Designing a nanobody against a glutaredoxin family protein

How can a binder cover exposed aromatic and aliphatic side chains while also satisfying the polar groups beside them? That is the problem posed by this site on a glutaredoxin family protein from unclassified Porticoccaceae. Every structure here is a model, and every effect on binding is computed rather than measured.

Target: MRTAVLYIGTACHLCDFAKKILEPIFESKEWDLKKVNINTSDTLREKYGNSIPVVSFPSGKEKGWPFTESQIRDLVKSEDESIYN

Starting nanobody: EVQLVESGGGLVQPGGSLRLSCAASGFSSGIVFMAWFRQAPGKEREGVSGIFINTGTTYYADSVKGRFTISSDNAKNTVYLQMNSLRPEDTAVYYCARYEVRPGSGGGNDIYEYWGKGTLVTVSS

The two are predicted to dock like this:
């Protein structure tokens, strides 16, 4: 139902840590976390090439590295609250 | 220019301990994340542990939680990986990486990545 997108790259070792931070949070909130490799699109490479990992929310909000568990939990809460408005 | 030098690798028996060090030079400002990765023969490089230098916040792979501890000595620009209760599956080349976050030209952050040459850890009886 609610889906966040984590933009990653083929040789992005930092994305390994991003996944470790994000996956438990989204699983616990019953959100889906889709991983998208930016190398599949020229547009994505241009937009995100030097800034991955980046997580994107349904509202269009984005959070790039660095992010912490508390920052991501706060963003998820904000997205859930916007659904009730 | 940032340079990273790892040390502390070697041969150790199962159950033993080693402490790896990563000394950084060429300091720059901003948010800094330093991490240890490892690569065993025939396997992909994997994240082991990381630390935000500015806050001290740490992260660990599930396979090493409770056995490995990352720490930093910011006065020496050095991070450490204390590896306890070592197992044969911990055998790998361990690499130090440094990620510096800077404002990007496109309105987001740019992430600059630096690597050391690696240090070999062998866990064998």
């Amino acid at each position: 139902m609610r889906t966040a997108v984590l933009y990653i790259g083929t040789a992005c070792h930092l994305c390994d840590f991003a996944k470790k931070i994000l996956e438990p949070i989204f699983e616990s909130k019953e959100w889906d976390l889709k991983k998208v490799n930016i190398n599949t699109s020229d547009t994505l490479r241009e937009k995100y090439g030097n800034s991955i990992p980046v997580v994107s929310f349904p509202s269009g909000k984005e959070k790039g590295w660095p992010f912490t568990e508390s920052q991501i939990r706060d963003l998820v809460k904000s997205e859930d609250e916007s659904i009730y408005n | 220019e940032v340079q990273l030098v790892e040390s502390g690798g070697g041969l150790v028996q199962p159950g033993g301990s080693l402490r790896l060090s990563c000394a950084a030079s060429g300091f720059s400002s901003g948010i800094v994340f330093m991490a240890w990765f490892r690569q065993a023969p025939g396997k992909e490089r994997e994240g082991v542990s990381g630390i935000f230098i500015n806050t001290g916040t740490t992260y660990y792979a599930d396979s090493v939680k409770g056995r490995f501890t990352i720490s930093s000595d910011n006065a020496k620009n050095t991070v450490y990986l204390q590896m306890n209760s070592l197992r044969p599956e911990d055998t790998a080349v361990y690499y130090c990486a440094r990620y510096e976050v800077r404002p990007g030209s496109g309105g987001g952050n740019d992430i600059y990545e630096y690597w050391g040459k690696g240090t070999l850890v062998t866990v064998s009886s």

Numbering is sequential along each chain, without an antibody scheme. The site includes the target's helical H13, L14, F17 and I21, strand residues V54 and G64, and loop residues N50, S51 and W65 through T68. Each mutant edits the baseline, the best nanobody so far.

1. Q: Is the N109→Y mutant going to bind the target worse? A: Yes, worse, by prediction. In CDR3, N109 only grazes target N50, S51, W65 and P66. With tyrosine, no reliable pose emerges, so the cause is uncertain.

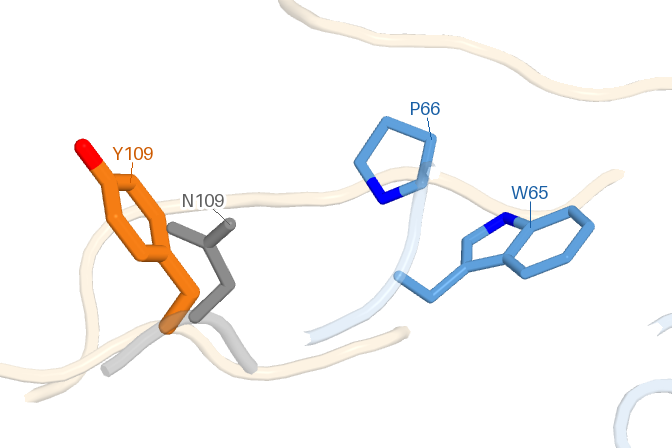
N109→Y near target W65 and P66, with the old side chain gray, the new one orange and target residues blue. Each close-up shows one of several predicted models, with close polar atoms joined by dashes; the text counts only contacts that most of the models share.

2. Q: Is F52→V + I53→T + T55→D a favourable change? A: Yes, it is predicted favourable and becomes the baseline. In CDR2, F52 lies against target W65 and P66, while the smaller valine keeps only P66. Positions 53 and 55 make no lasting contact before or after. Binder Y59 gains target F17 and binder I111 loses target W65. Repacking may help, but no edit can be credited alone.

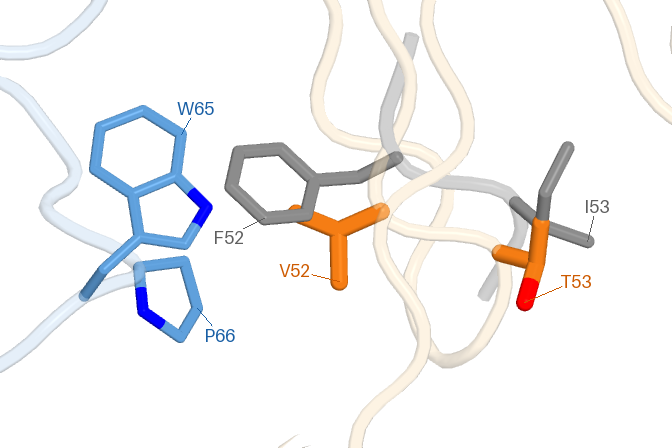
F52→V and I53→T, with target W65 and P66.

3. Q: How does I31→V + Y99→S alter recognition of the target? A: Predicted recognition worsens greatly. I31 in CDR1 rests on target P66, and Y99 in CDR3 on target L14. Both replacements remove hydrophobic surface, a possible reason no dependable pose is found.

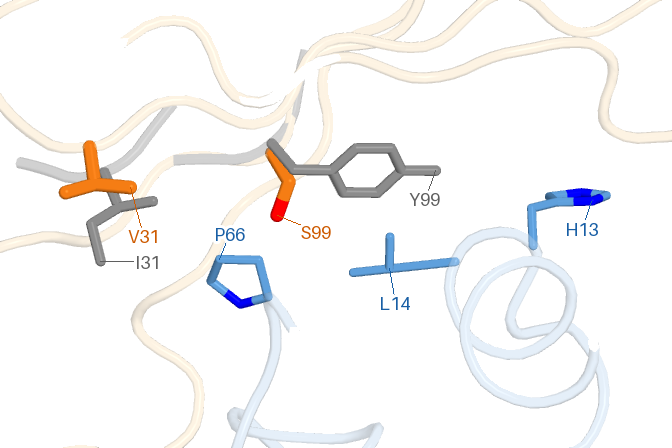
I31→V + Y99→S overlaid on the baseline pose, with target H13, L14 and P66.

4. Q: Does Y99→E undermine what the baseline does well? A: Yes, predicted binding falls sharply, and the pose is unresolved. A charged carboxylate is probably a poor substitute for a ring covering the target's nonpolar L14.

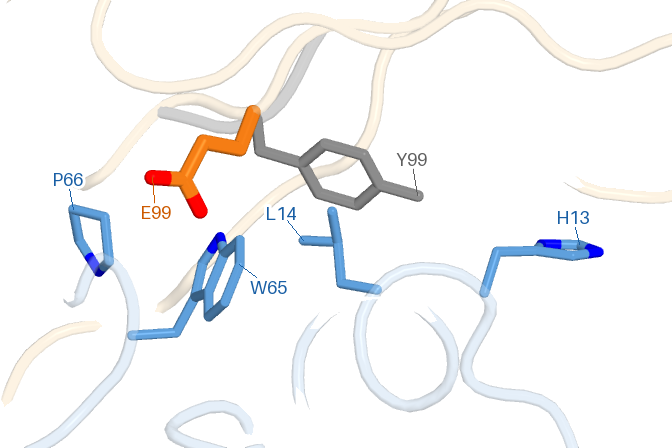
Y99→E, with target H13, L14, W65 and P66.

5. Q: Would F33→V + Y99→K make the binder better? A: Probably not; it looks far worse in the model. F33 in CDR1 spans target L14, F17 and W65, and Y99 shares L14. Without either ring there is no trustworthy pose, and the two effects cannot be separated.

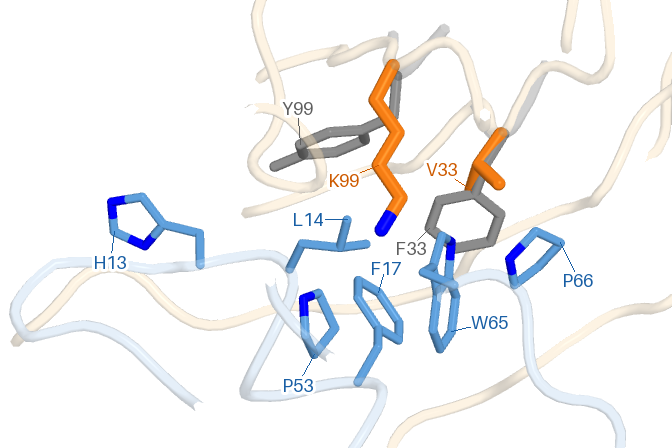
F33→V + Y99→K overlaid on the baseline pose, with target L14, F17, W65 and neighbours.

6. Q: Does F33→M + V101→M tend to improve or spoil binding? A: It is predicted to spoil it badly, leaving the pose uncertain. V101 in CDR3 only brushes target W65 and P66, whereas F33 fits against the hydrophobic cluster, where flexible methionine may not replace a flat ring.

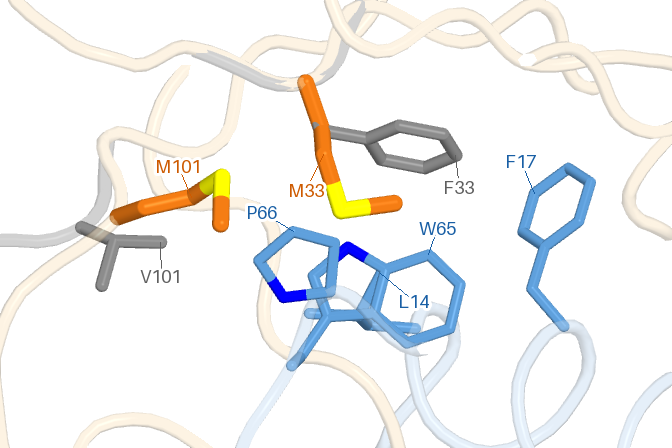
F33→M + V101→M overlaid on the baseline pose, with target L14, F17, W65 and P66.

7. Q: Will Y99→F + I111→F bind worse? A: Yes, far worse, by prediction. F99 keeps target L14 and adds H13. In CDR3, however, F111 leans on target N50 and S51, giving up isoleucine's L14 contact and backbone hydrogen bond to N50. Binder R45 and V52 also lose contacts. Even these conservative edits seem to disturb the fit.

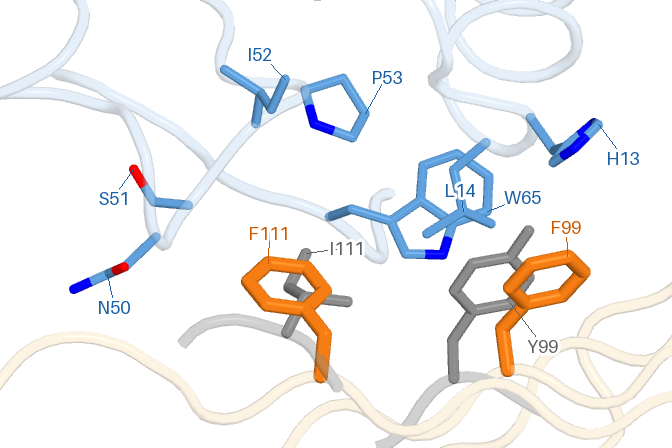
Y99→F + I111→F, with target H13, L14, N50, S51 and neighbours.

8. Q: Is F33→N + V101→I + N109→D favourable? A: No, it is predicted to be highly unfavourable, with no credible pose. V101 and N109 make only glancing contacts, so replacing F33's ring with a polar amide is a plausible, unisolated cause.

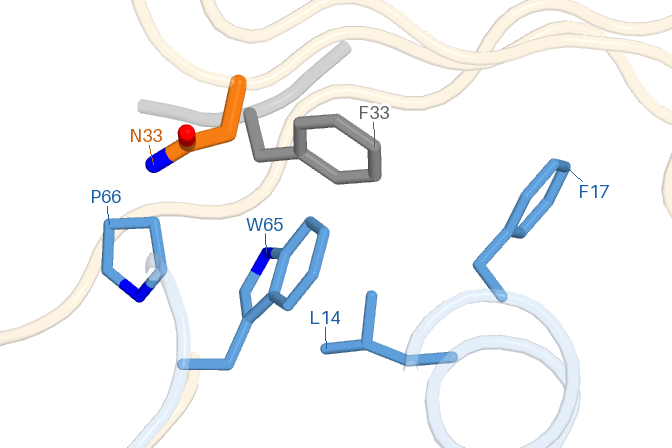
F33→N, with target L14, F17, W65 and P66.

9. Q: How does V101→M alter recognition? A: Predicted recognition improves, and this becomes the baseline. The longer methionine settles against target W65 and P66, which valine hardly reaches. This suggests that F33→M is the liability in mutant 6.

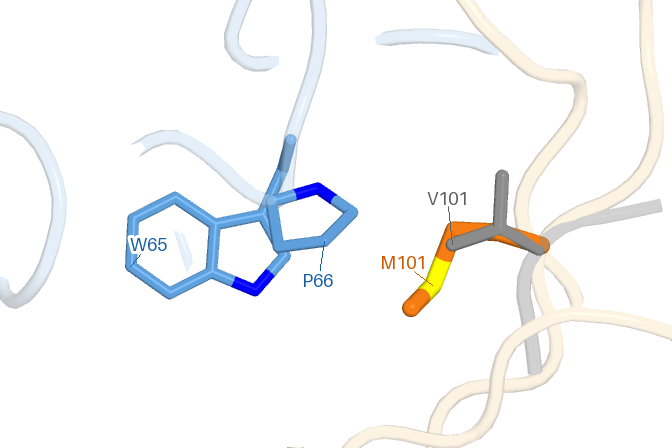
V101→M, with target W65 and P66.

10. Q: Does G104→I + G108→T undermine the baseline? A: No, it builds on it in the prediction and is carried forward. Neither CDR3 glycine has a steady contact. Now T108 meets target V54, I104 skims target S51, and binder N109 gains a backbone hydrogen bond to S51. These gains may outweigh lost packing, including binder M101 on target W65. Replacing glycines could also stiffen the loop.

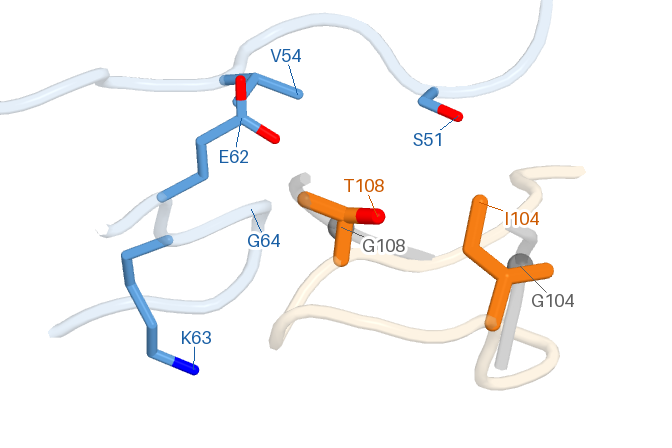
G104→I + G108→T, with target S51, V54 and E62 through G64.

11. Q: Would F33→W make the binder better? A: Probably not; it looks worse in the model. Tryptophan touches the same target residues, L14, F17 and W65, so the contacts do not explain the decline. The larger ring may fit less comfortably.

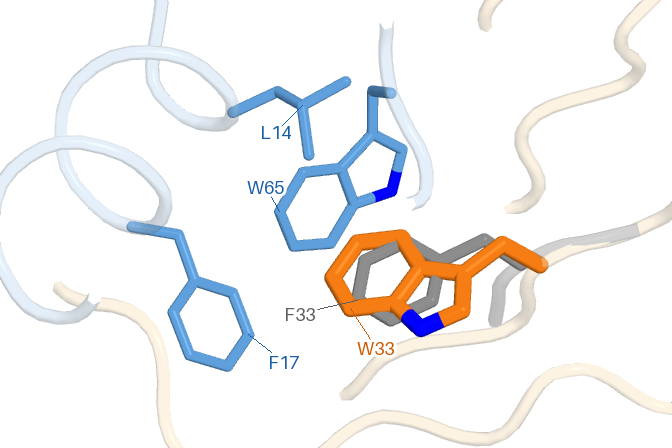
F33→W, with target L14, F17 and W65.

12. Q: Does Y99→I + T108→A + D110→Y improve or spoil binding? A: It spoils predicted binding severely. I99 still touches target L14, and Y110 in CDR3 presses on target N50, which aspartate only brushes. A108 nearly loses target V54. That loss and the missing ring at 99 may both matter.

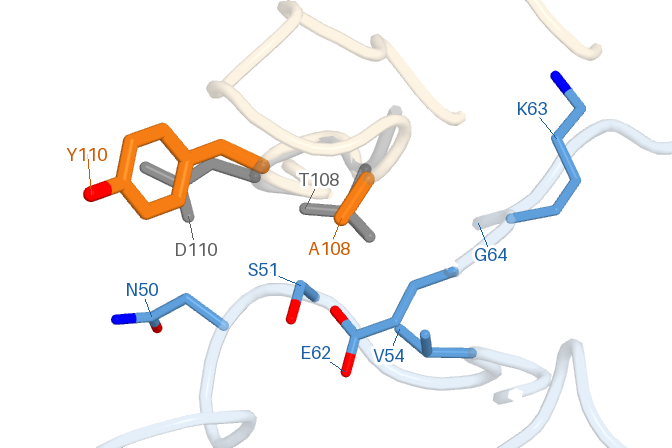
T108→A and D110→Y, with target N50, S51, V54 and neighbours.

13. Q: Will V52→M + Y99→N bind worse? A: Yes, the prediction is far worse. M52 retains target P66 and N99 retains target L14, but binder I31 loses P66. A small amide probably covers leucine poorly, even while touching it.

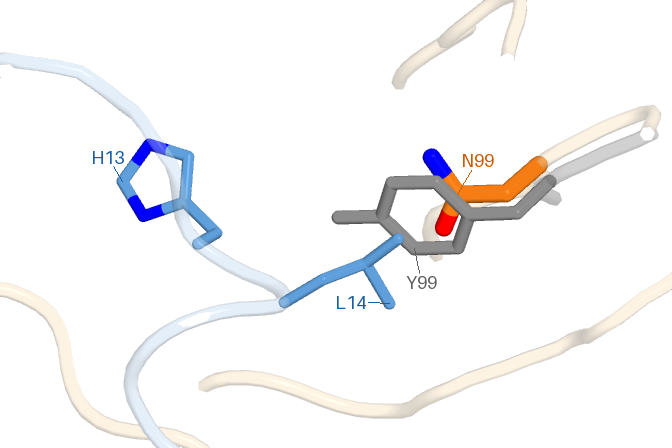
Y99→N, with target H13 and L14.

14. Q: Is G50→W + Y99→M + M101→W favourable? A: No, it is predicted to be very unfavourable, and no pose is reliable. Binder G50 in CDR2 sits just within reach of target F17, while Y99 and M101 cover target L14 and P66. Two tryptophans may crowd the interface, though Y99 is also gone.

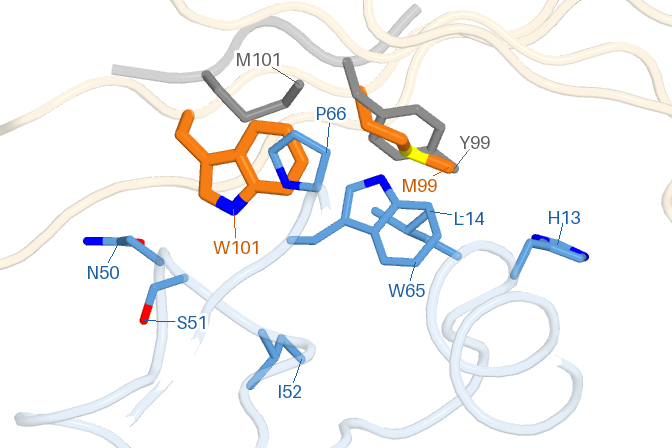
Y99→M and M101→W, with target L14, W65, P66 and neighbours.

15. Q: How does T57→Q + Y59→L + I111→Y alter recognition? A: Predicted recognition worsens greatly. In CDR2, Q57 turns a faint contact with target T68 into a hydrogen bond, but L59 loses tyrosine's packing on target F17 and hydrogen bond to the target F67 backbone. Y111 trades the backbone bond with target N50 for a bond to target I52. Binder G107 and N109 lose backbone bonds too, and the gains apparently cannot compensate.

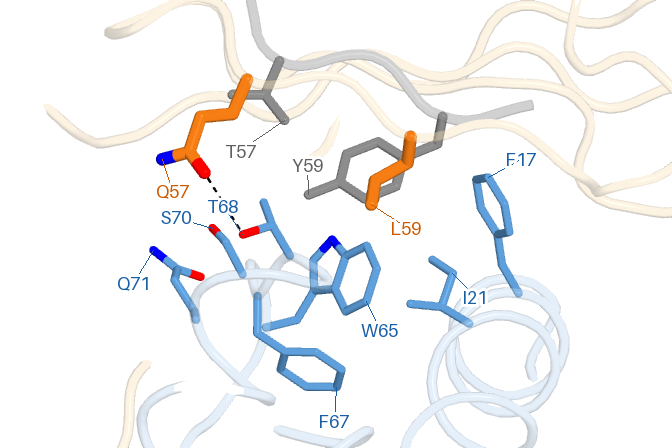
T57→Q and Y59→L, with target F17, I21, W65, F67, T68 and neighbours.

16. Q: Does I104→L + T108→F undermine the baseline? A: No, it keeps pace in the prediction, and the baseline stays. L104 still skims target S51. F108 keeps target V54 and adds Y48 and E62, perhaps offset as binder A35 and F37 lose target F17 and binder G107 loses its backbone bond to target G64.

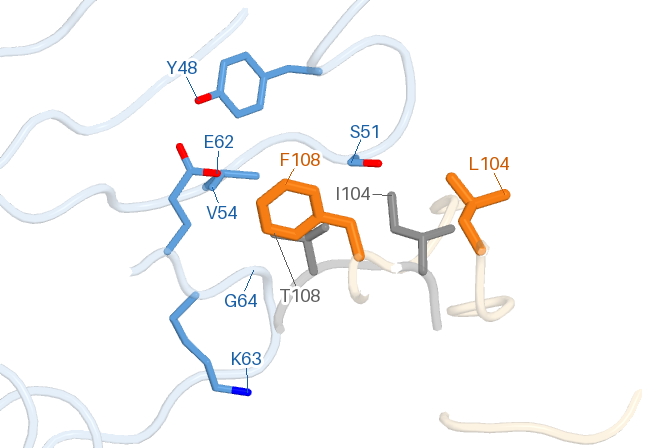
I104→L + T108→F, with target Y48, S51, V54, E62 and neighbours.

17. Q: Would Y59→I + N109→Y make the binder better? A: Probably not; it looks far worse in the model. I59 preserves packing on target F17, I21 and W65 but has no hydroxyl for the F67 backbone. Y109 keeps the bond to target S51 but loses asparagine's bond to the W65 backbone. Binder G107 also releases target G64, so lost hydrogen bonds are a likely cause.

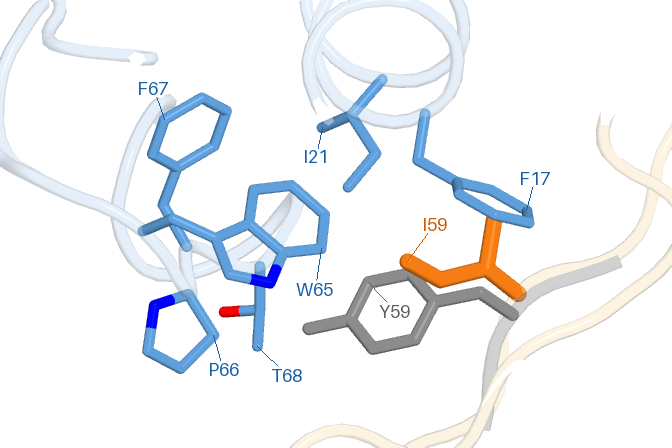
Y59→I, with target F17, I21 and W65 through T68.

18. Q: Does T57→L + N109→V + I111→W improve or spoil binding? A: It is predicted to spoil it greatly. L57 gains packing on target T68, and W111 adds target S51, W65 and P66. Yet V109 loses both of asparagine's hydrogen bonds, and binder M101, G107 and T108 lose contacts. The added bulk may displace CDR3.

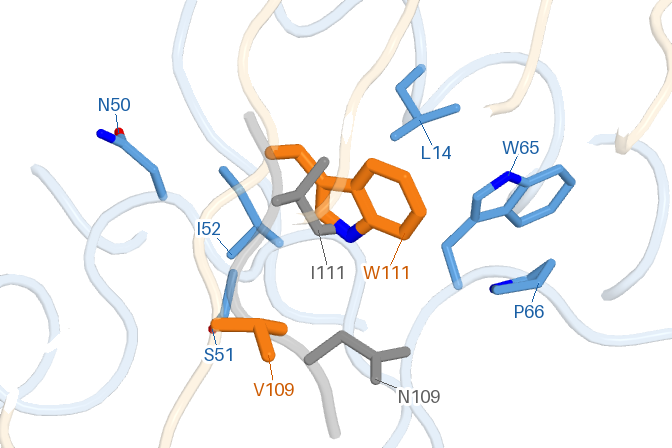
N109→V and I111→W, with target L14, N50, S51, W65, P66 and neighbours.

19. Q: Will Y59→S + Y99→W bind worse? A: Yes, far worse, by prediction. W99 adds target H13 to L14, but S59 keeps only target F17, losing I21, W65 and the F67 bond. Serine's hydroxyl probably cannot reach as far as tyrosine's. Binder K65 also nears target K20, a possible repulsion.

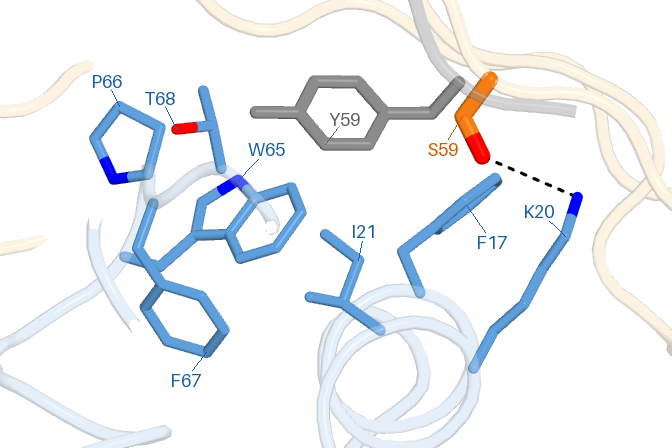
Y59→S, with target F17, K20, I21 and W65 through T68.

The best design is mutant 10, carrying F52→V + I53→T + T55→D + V101→M + G104→I + G108→T. It is predicted to bind far better than the start, with a confidently modelled interface.

Final nanobody: EVQLVESGGGLVQPGGSLRLSCAASGFSSGIVFMAWFRQAPGKEREGVSGIVTNDGTTYYADSVKGRFTISSDNAKNTVYLQMNSLRPEDTAVYYCARYEMRPISGGTNDIYEYWGKGTLVTVSS

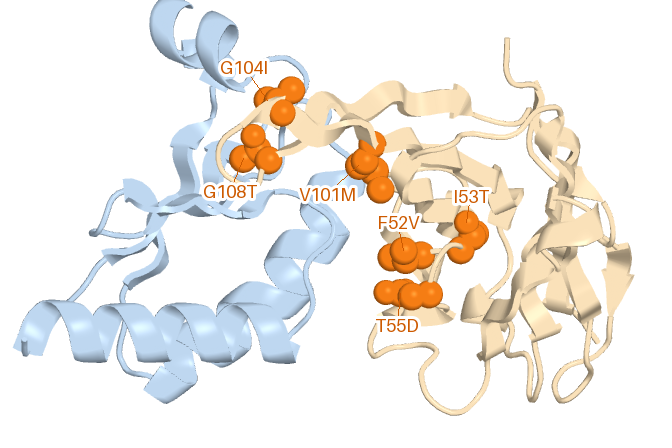
The final complex, with the target pale blue, the binder pale orange and changed side chains as orange spheres.

The predictions favor fitted hydrophobic cover for target L14, F17 and W65, led by binder F33 and supported by Y99 and I111 on L14. Every mutant replacing one of these three fares worse, although only F33→W and Y99→E are tested alone. Binder Y59 offers both a ring for packing and a hydroxyl for the target backbone. Target P66 suits the aliphatic I31, V52 and M101, while framework F37, R45 and W115 cover target H13.

At the edge, the predictions favor a side chain at binder 108 that reaches target V54, with G107, N109 and I111 hydrogen bonding to target G64, S51, W65 and N50. They disfavor charge against target L14, smaller or larger substitutes for binder F33, and extra bulk that costs these bonds.